# Side-chain replacements in an antibody Fv modelled against a DUF6922 protein

The target is a DUF6922 domain-containing protein from Bacteroidota, and the sequence used here may be a single domain of it. The site is mostly helical, with some loop residues, and mixes hydrophobic, polar and charged side chains.

Target sequence: MKNKDENSKKDIQEEKLSPDISLLRSAVFWDTDINKIDWQKQKRAVIQRVFERGNDFERDVITHFYGSETINRILNEL

Starting Fv: VH: QVQLVQSGSEVKKPGASVTVSCKASGYNFTNRFMHWVRQAPGQGLEWIGWINPLNGKTNYGQKFEDRVSMTRETSISTAYMELRSLRSDDTAVYYCLTLVRLDGEYGFYWGQGTLVTVSS VL: DIQMTQSPSTLSASVGDRVTITCRASQTIDGFLAWYQQKPGKAPNILIYKASSLRNGVPARFSGGGSGTEFTLTISGLQPDDFATYYCQQSDDTRLTFGQGTKVEIK

Modelled complex:
Amino acid sequence: MKNKDENSKKDIQEEKLSPDISLLRSAVFWDTDINKIDWQKQKRAVIQRVFERGNDFERDVITHFYGSETINRILNEL
Amino acid sequence: QVQLVQSGSEVKKPGASVTVSCKASGYNFTNRFMHWVRQAPGQGLEWIGWINPLNGKTNYGQKFEDRVSMTRETSISTAYMELRSLRSDDTAVYYCLTLVRLDGEYGFYWGQGTLVTVSS
Amino acid sequence: DIQMTQSPSTLSASVGDRVTITCRASQTIDGFLAWYQQKPGKAPNILIYKASSLRNGVPARFSGGGSGTEFTLTISGLQPDDFATYYCQQSDDTRLTFGQGTKVEIK
Repeated sequence: MKNKDENSKKDIQEEKLSPDISLLRSAVFWDTDINKIDWQKQKRAVIQRVFERGNDFERDVITHFYGSETINRILNEL
Repeated sequence: QVQLVQSGSEVKKPGASVTVSCKASGYNFTNRFMHWVRQAPGQGLEWIGWINPLNGKTNYGQKFEDRVSMTRETSISTAYMELRSLRSDDTAVYYCLTLVRLDGEYGFYWGQGTLVTVSS
Repeated sequence: DIQMTQSPSTLSASVGDRVTITCRASQTIDGFLAWYQQKPGKAPNILIYKASSLRNGVPARFSGGGSGTEFTLTISGLQPDDFATYYCQQSDDTRLTFGQGTKVEIK
């Protein structure tokens, strides 16, 4: 009987596997299948592509997905 | 909450320049374009251009390319738009706006507007 | 640039009417379209984003539709507060463009 663990279960944060791809035009990723992107392993390439070619919504979608700190770090390295 | 607070109204003579400021709060200033739009009295909305606050890159509407400069100061989350060689038909309310997702909803958030009056 | 053409330019209607405003783009846009309401002396107020998504706090009588090059704003059961000017705006391109506006007037 482990009543102490019930509060821990409610604190588990949901980890998103992909951004909301319905807000990402396929034309931004013309050279690949958007459904086959590995969003974690390929994050630098995704961020670079979206910030070079994306519209305002697309930039916001991936900023929300990766977080502003990650976006800023990667863009400053480019 | 997202806020865009613009500088106060201006009265200018033809040939002068004006600079309108837009101070942003409630979101990450550097990760989104800042757009500028104007509306002459009784007229529609006219896009002037954008600035990328991260790197200072700009993109201007063709009508404004030779007269507008957009800059920013990231340390105070503030964008600036300068319009030079003012004419009477530059009389308008000037708005800054940016796209932000807040509480799961997208939308362009607008500053309160800055009236610029150009008269002799 | 993507040109946005609204029709009609002016619309006369009575309280309770259903009205429809059309916005046509010069090329296909992927639903990156917003609708605004503007009253005299005020900044535009967003009603709808991404073609059909109603912002919280906007009355349910407003709805957006369409795709590709043709988009609509519909007001079902027009109210006194709805007499205003309406604009569409595309953001498919970072170079934003607006329709010329539709003034909804009391008949």

Nothing here has been measured: the structures and all effects on binding come from a model. Each mutant is built on, and compared with, the best design so far, called the reference. Numbering runs sequentially along each chain and follows no antibody scheme. Binder residues are labelled heavy or light, and all others belong to the target.

## The aromatic contacts and the light-chain loops

The first mutant is heavy Y106W + light F32Y. Heavy Tyr106, in CDR-H3, lies against target Leu23, Phe57 and Asp60, while light Phe32, in CDR-L1, meets Arg25, Asn55 and Phe57. The pair is predicted to be beneficial and becomes the reference. The tryptophan keeps Leu23 and Phe57, reaches Val61 and hydrogen-bonds to Asp60. The new tyrosine retains the old ring's contacts and bonds to the Leu23 backbone. Both rings combine a nonpolar face with a hydrogen-bond donor, which plausibly suits this mixed surface, but their contributions cannot be separated.

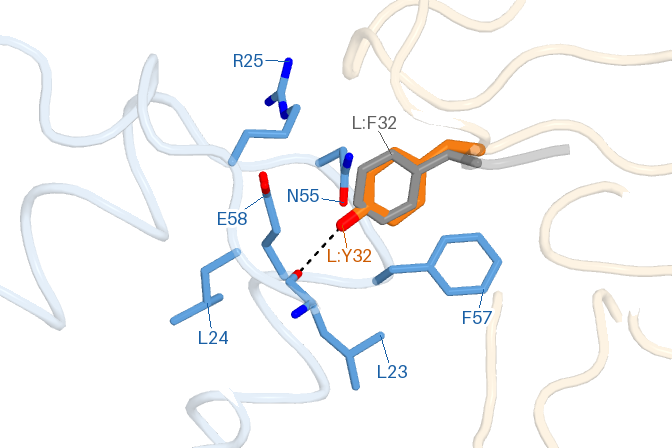
Light F32Y is shown with target Leu23, Arg25, Asn55 and Phe57, with the old side chain gray, the new one orange and target residues blue. These views use one predicted model apiece and draw its polar contacts as dashes; some don't hold up in repeat predictions, and the text doesn't count them.

Light S91T alters a CDR-L3 serine whose backbone hydrogen-bonds to target Asn55. The replacement is predicted to be deleterious and is set aside. The model cannot place this mutant reliably, so the idea that threonine's extra methyl group crowds the loop is only a conjecture.

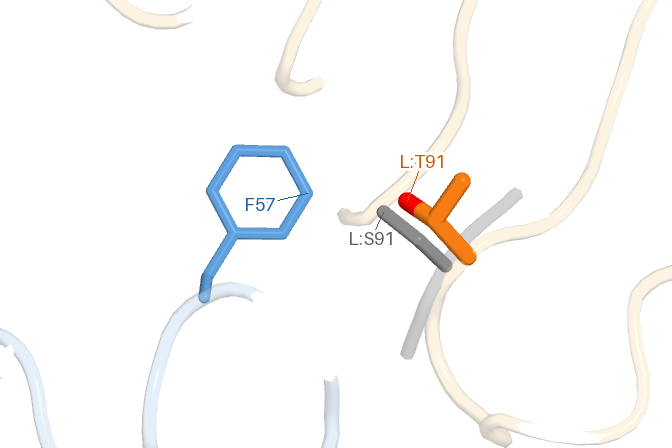
Light S91T is shown beside target Phe57.

Its neighbour, light Asp92, holds target Arg25 through a salt bridge and a backbone hydrogen bond. Light D92S is predicted to be beneficial and is carried forward. Both links to Arg25 disappear, the serine's backbone bonds to Asn55, and heavy Thr30 gains a hydrogen bond to Asn72. An exposed salt bridge can be worth little once the loss of water is paid for, although the contacts do not clearly explain the gain.

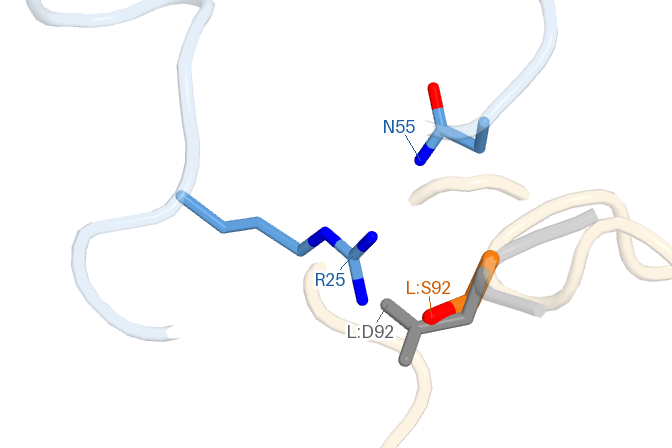
Light D92S is shown with target Arg25 and Asn55.

The next mutant combines heavy L54F + light Y32F + light Y49Q. Heavy Leu54, in CDR-H2, rests on target Leu75. Light Tyr32 bonds to the Leu23 backbone and contacts Arg25, Asn55 and Phe57, and the framework residue light Tyr49 only grazes Phe57. Together the replacements are predicted to be deleterious, and none is kept. Heavy Phe54 spreads over Asn72, Leu75 and Asn76, and light Gln49 meets Phe57, but light Phe32 cannot bond to Leu23. Heavy Thr30 also loses Asn72, and heavy Phe108 loses Phe57. These losses may outweigh the added contact, though no single replacement can be blamed.

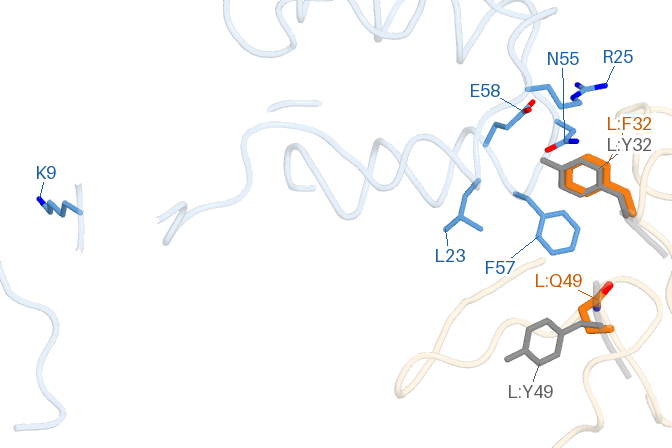
Light Y32F and light Y49Q are shown with target residues including Leu23, Arg25, Asn55 and Phe57.

## The surface around target Asp56, Phe57 and Arg25

Heavy F108Y adds a hydroxyl to a CDR-H3 ring that sits against target Phe57. This change is predicted to be beneficial, giving a new reference. The tyrosine stays on Phe57 while also contacting and hydrogen-bonding to Asp56. A carboxylate covered by an interface needs donors in place of water, and supplying one is the likely advantage.

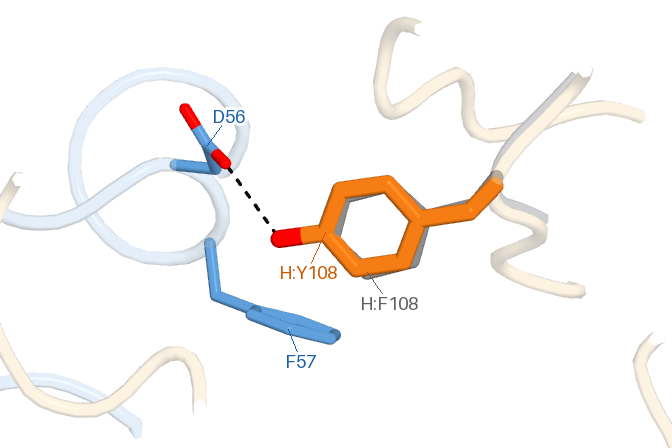
Heavy F108Y is shown with target Asp56 and Phe57.

In CDR-L1, light Asp30 lies against target Arg25, and light D30E lengthens it without altering its charge. The effect is predicted to be neutral, so the aspartate stays. The glutamate makes only marginal contact with Arg25, suggesting that this pairing contributes little.

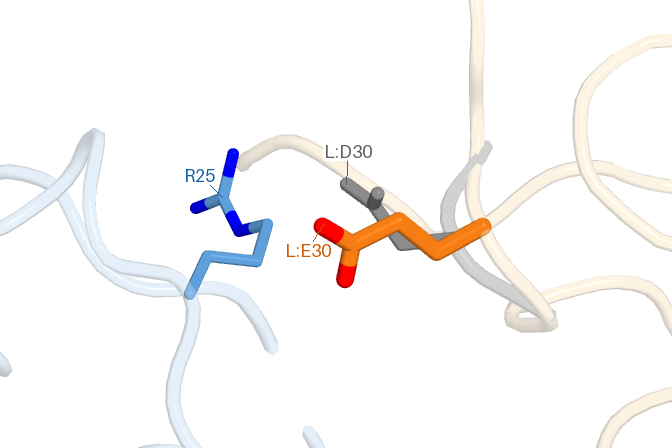
Light D30E is shown beside target Arg25.

Heavy L99Q puts an amide in place of a CDR-H3 leucine that touches target Asp56 and Phe57. The mutant is predicted to be deleterious and is dropped. Glutamine reaches the same residues but gains no hydrogen bond to them. The likely cost is a polar group covered without compensation where a hydrocarbon used to meet Phe57.

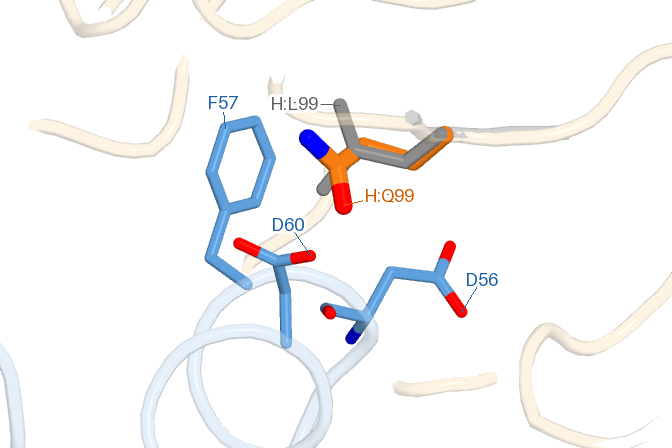
Heavy L99Q is shown with target Asp56, Phe57 and Asp60.

Heavy N31D + H35K + L99F changes several places at once. In CDR-H1, heavy Asn31 contacts target Thr63 and hydrogen-bonds to Ser68, while heavy His35 touches and hydrogen-bonds to Asp56. Heavy Leu99 again lies on Asp56 and Phe57. The combination is predicted to be beneficial, and all of it enters the reference.

Heavy Asp31 keeps Ser68 but leaves Thr63. Heavy Lys35 forms a salt bridge with Asp56, despite coming close to the like charge of Arg59, and heavy Phe99 presents a ring to Asp56 and Phe57. Across the interface, light Thr94 gains hydrogen bonds to Arg59 and the Gly54 backbone, and light Ser92 exchanges Asn55 for Arg25. Light Tyr32 loses its bond to Leu23, and heavy Tyr108 leaves Phe57. Charge pairing and a larger hydrophobic face are both plausible causes, but the credit belongs to the set.

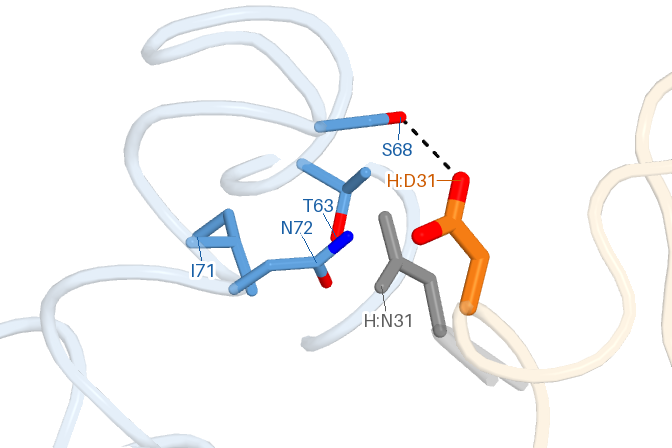
Heavy N31D is shown with target Thr63, Ser68, Ile71 and Asn72.

Heavy W106Y + light Y32F restores the starting residues at both positions. In the reference, heavy Trp106 contacts target Leu23, Phe57 and Asp60 and hydrogen-bonds to the last, while light Tyr32 lies on Arg25, Asn55 and Phe57. The reversion is predicted to be strongly deleterious and is rejected. Heavy Tyr106 retains only Phe57, whereas light Phe32 keeps the same partners as before. This points to the tryptophan's reach and ring NH as the larger loss, although neither replacement is tested alone.

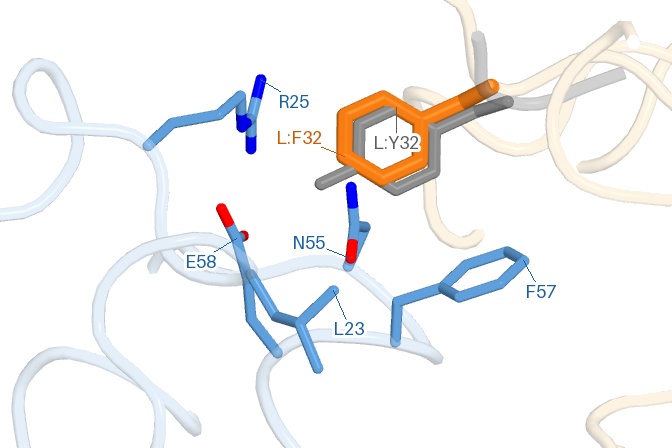
Light Y32F is shown with target Leu23, Arg25, Asn55, Phe57 and Glu58.

## CDR-H2 and the CDR3 loops

Heavy Leu54 now rests on target Asn72 and Leu75, and heavy L54I moves its branch point nearer the backbone. Isoleucine is predicted to be beneficial and is adopted. It touches the same residues, while heavy Arg101 loses contact with His64. A closer fit to the helix is possible, but the contacts themselves offer no explanation.

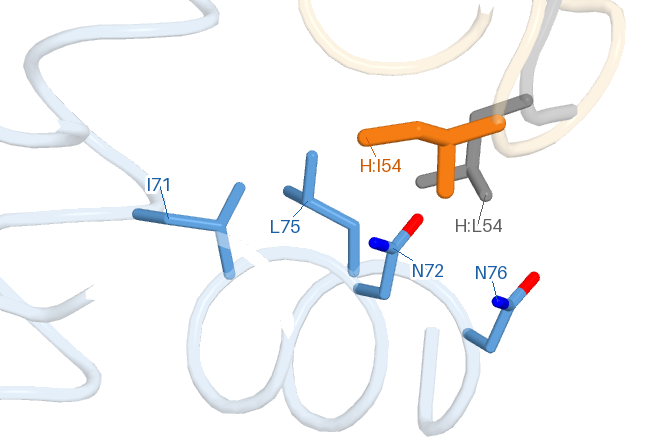
Heavy L54I is shown with target Ile71, Asn72, Leu75 and Asn76.

Light S92E returns an acid to CDR-L3, where the serine now hydrogen-bonds to target Arg25 through both backbone and side chain. The outcome is predicted to be neutral, leaving the reference unchanged. Glutamate lies along Arg25 and forms a salt bridge, which apparently does no more than make up for the serine's bonds.

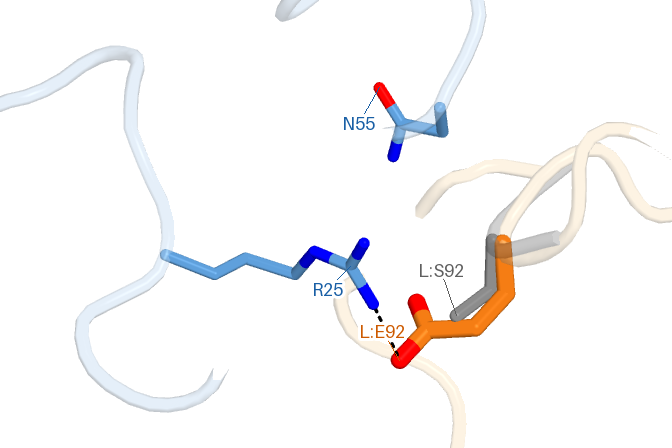
Light S92E is shown with target Arg25 and Asn55.

Light S91T is tried again in the present background, where the serine only brushes target Asn55 and Phe57. Once more it is predicted to be deleterious and is not kept. Threonine is just as marginal to the interface, so the cause may lie within the antibody, where a branched side chain could disturb the loop.

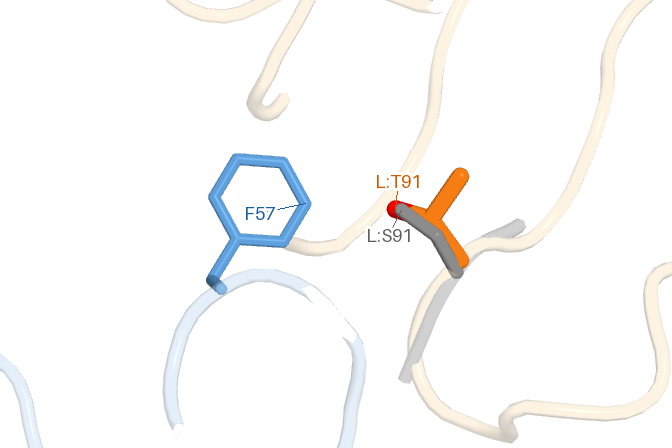
Light S91T is shown next to target Phe57.

Light S92W substitutes a large ring for the serine bonded to target Arg25. This mutant is predicted to be neutral, and serine remains. The tryptophan lies against Arg25 and its backbone bonds to Arg25 and Asn55, but light Tyr32 loses contact with Asn55. Tolerance of such different side chains suggests that the position has room to spare.

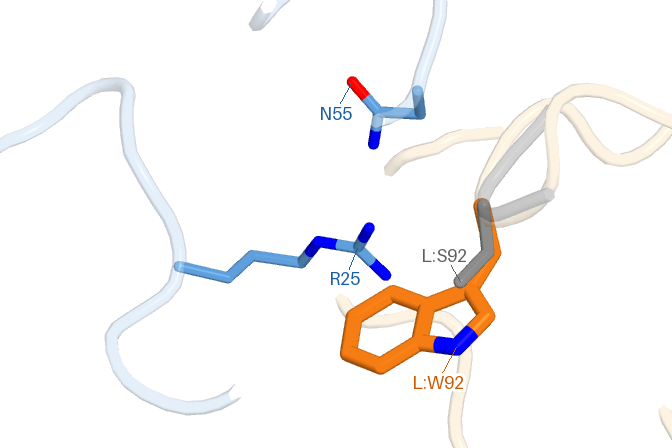
Light S92W is shown with target Arg25 and Asn55.

Heavy N55S shortens a CDR-H2 asparagine that makes only glancing contact with target Leu75 and Asn76. The replacement is predicted to be strongly deleterious and is discarded. Serine has no persistent contact with the target. So small a loss hardly accounts for the effect, and the asparagine may instead help to shape the loop that carries heavy Ile54.

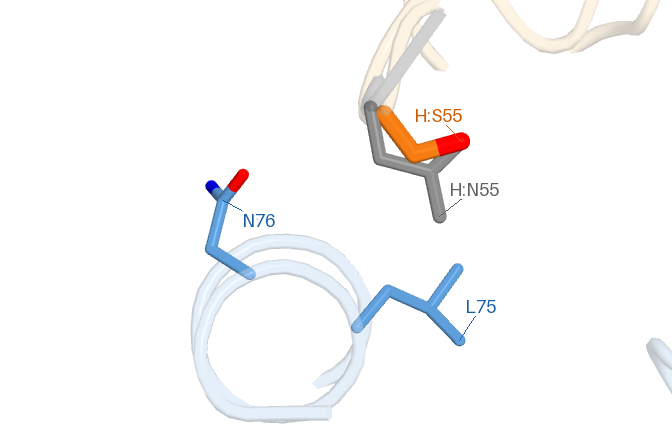
Heavy N55S is shown with target Leu75 and Asn76.

Heavy F99Q removes the ring that lies against target Asp56 and Phe57. Glutamine is predicted to be strongly deleterious here, so phenylalanine is retained. No reliable bound arrangement emerges for the mutant. Since glutamine also fares worse than leucine, the position probably needs a hydrophobic side chain.

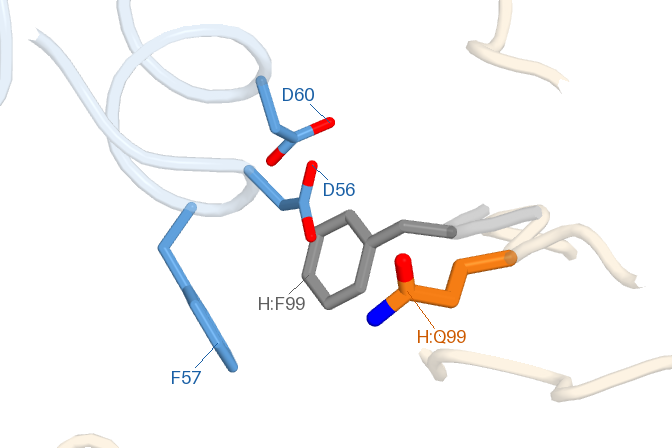
Heavy F99Q, laid onto the earlier design's pose, is shown with target Asp56, Phe57 and Asp60.

## The resulting Fv

The best design overall is the reference established by heavy L54I. It carries heavy N31D + H35K + L54I + L99F + Y106W + F108Y and light F32Y + D92S. It is predicted to be a large improvement on the start, and its interface is modelled with confidence.

Final Fv: VH: QVQLVQSGSEVKKPGASVTVSCKASGYNFTDRFMKWVRQAPGQGLEWIGWINPINGKTNYGQKFEDRVSMTRETSISTAYMELRSLRSDDTAVYYCLTFVRLDGEWGYYWGQGTLVTVSS VL: DIQMTQSPSTLSASVGDRVTITCRASQTIDGYLAWYQQKPGKAPNILIYKASSLRNGVPARFSGGGSGTEFTLTISGLQPDDFATYYCQQSSDTRLTFGQGTKVEIK

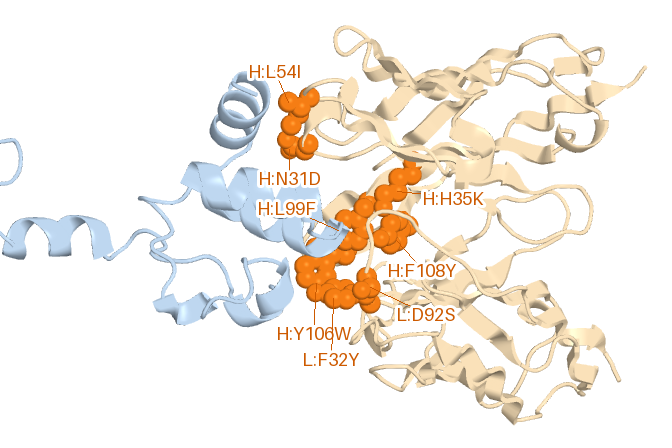
The whole final complex is shown with the target pale blue, the binder pale orange and the side chains that differ from the start as orange spheres.

## What the target wants from a binder

The predictions favor hydrophobic cover for target Phe57 and polar partners for the nearby Asp56 and Asp60. Heavy position 99 is best served by a nonpolar side chain, here phenylalanine. Heavy Trp106, favored together with light Tyr32, spans Leu23 and Phe57 while donating a hydrogen bond to Asp60, which also pairs with heavy Arg32 and Arg101. Asp56 takes a hydroxyl from heavy Tyr108 and a positive charge from heavy Lys35, although the lysine is only assessed in combination.

Toward the edges, the model prefers isoleucine to leucine at heavy position 54, against Asn72 and Leu75. Acidic partners for Arg25 bring no predicted advantage, and light position 92 accepts serine, glutamate or tryptophan about equally. The changes to avoid are glutamine at heavy 99, the joint reversion of heavy 106 and light 32, threonine at light 91 and serine at heavy 55. The last two suggest that a residue scarcely touching the target can still matter to predicted binding.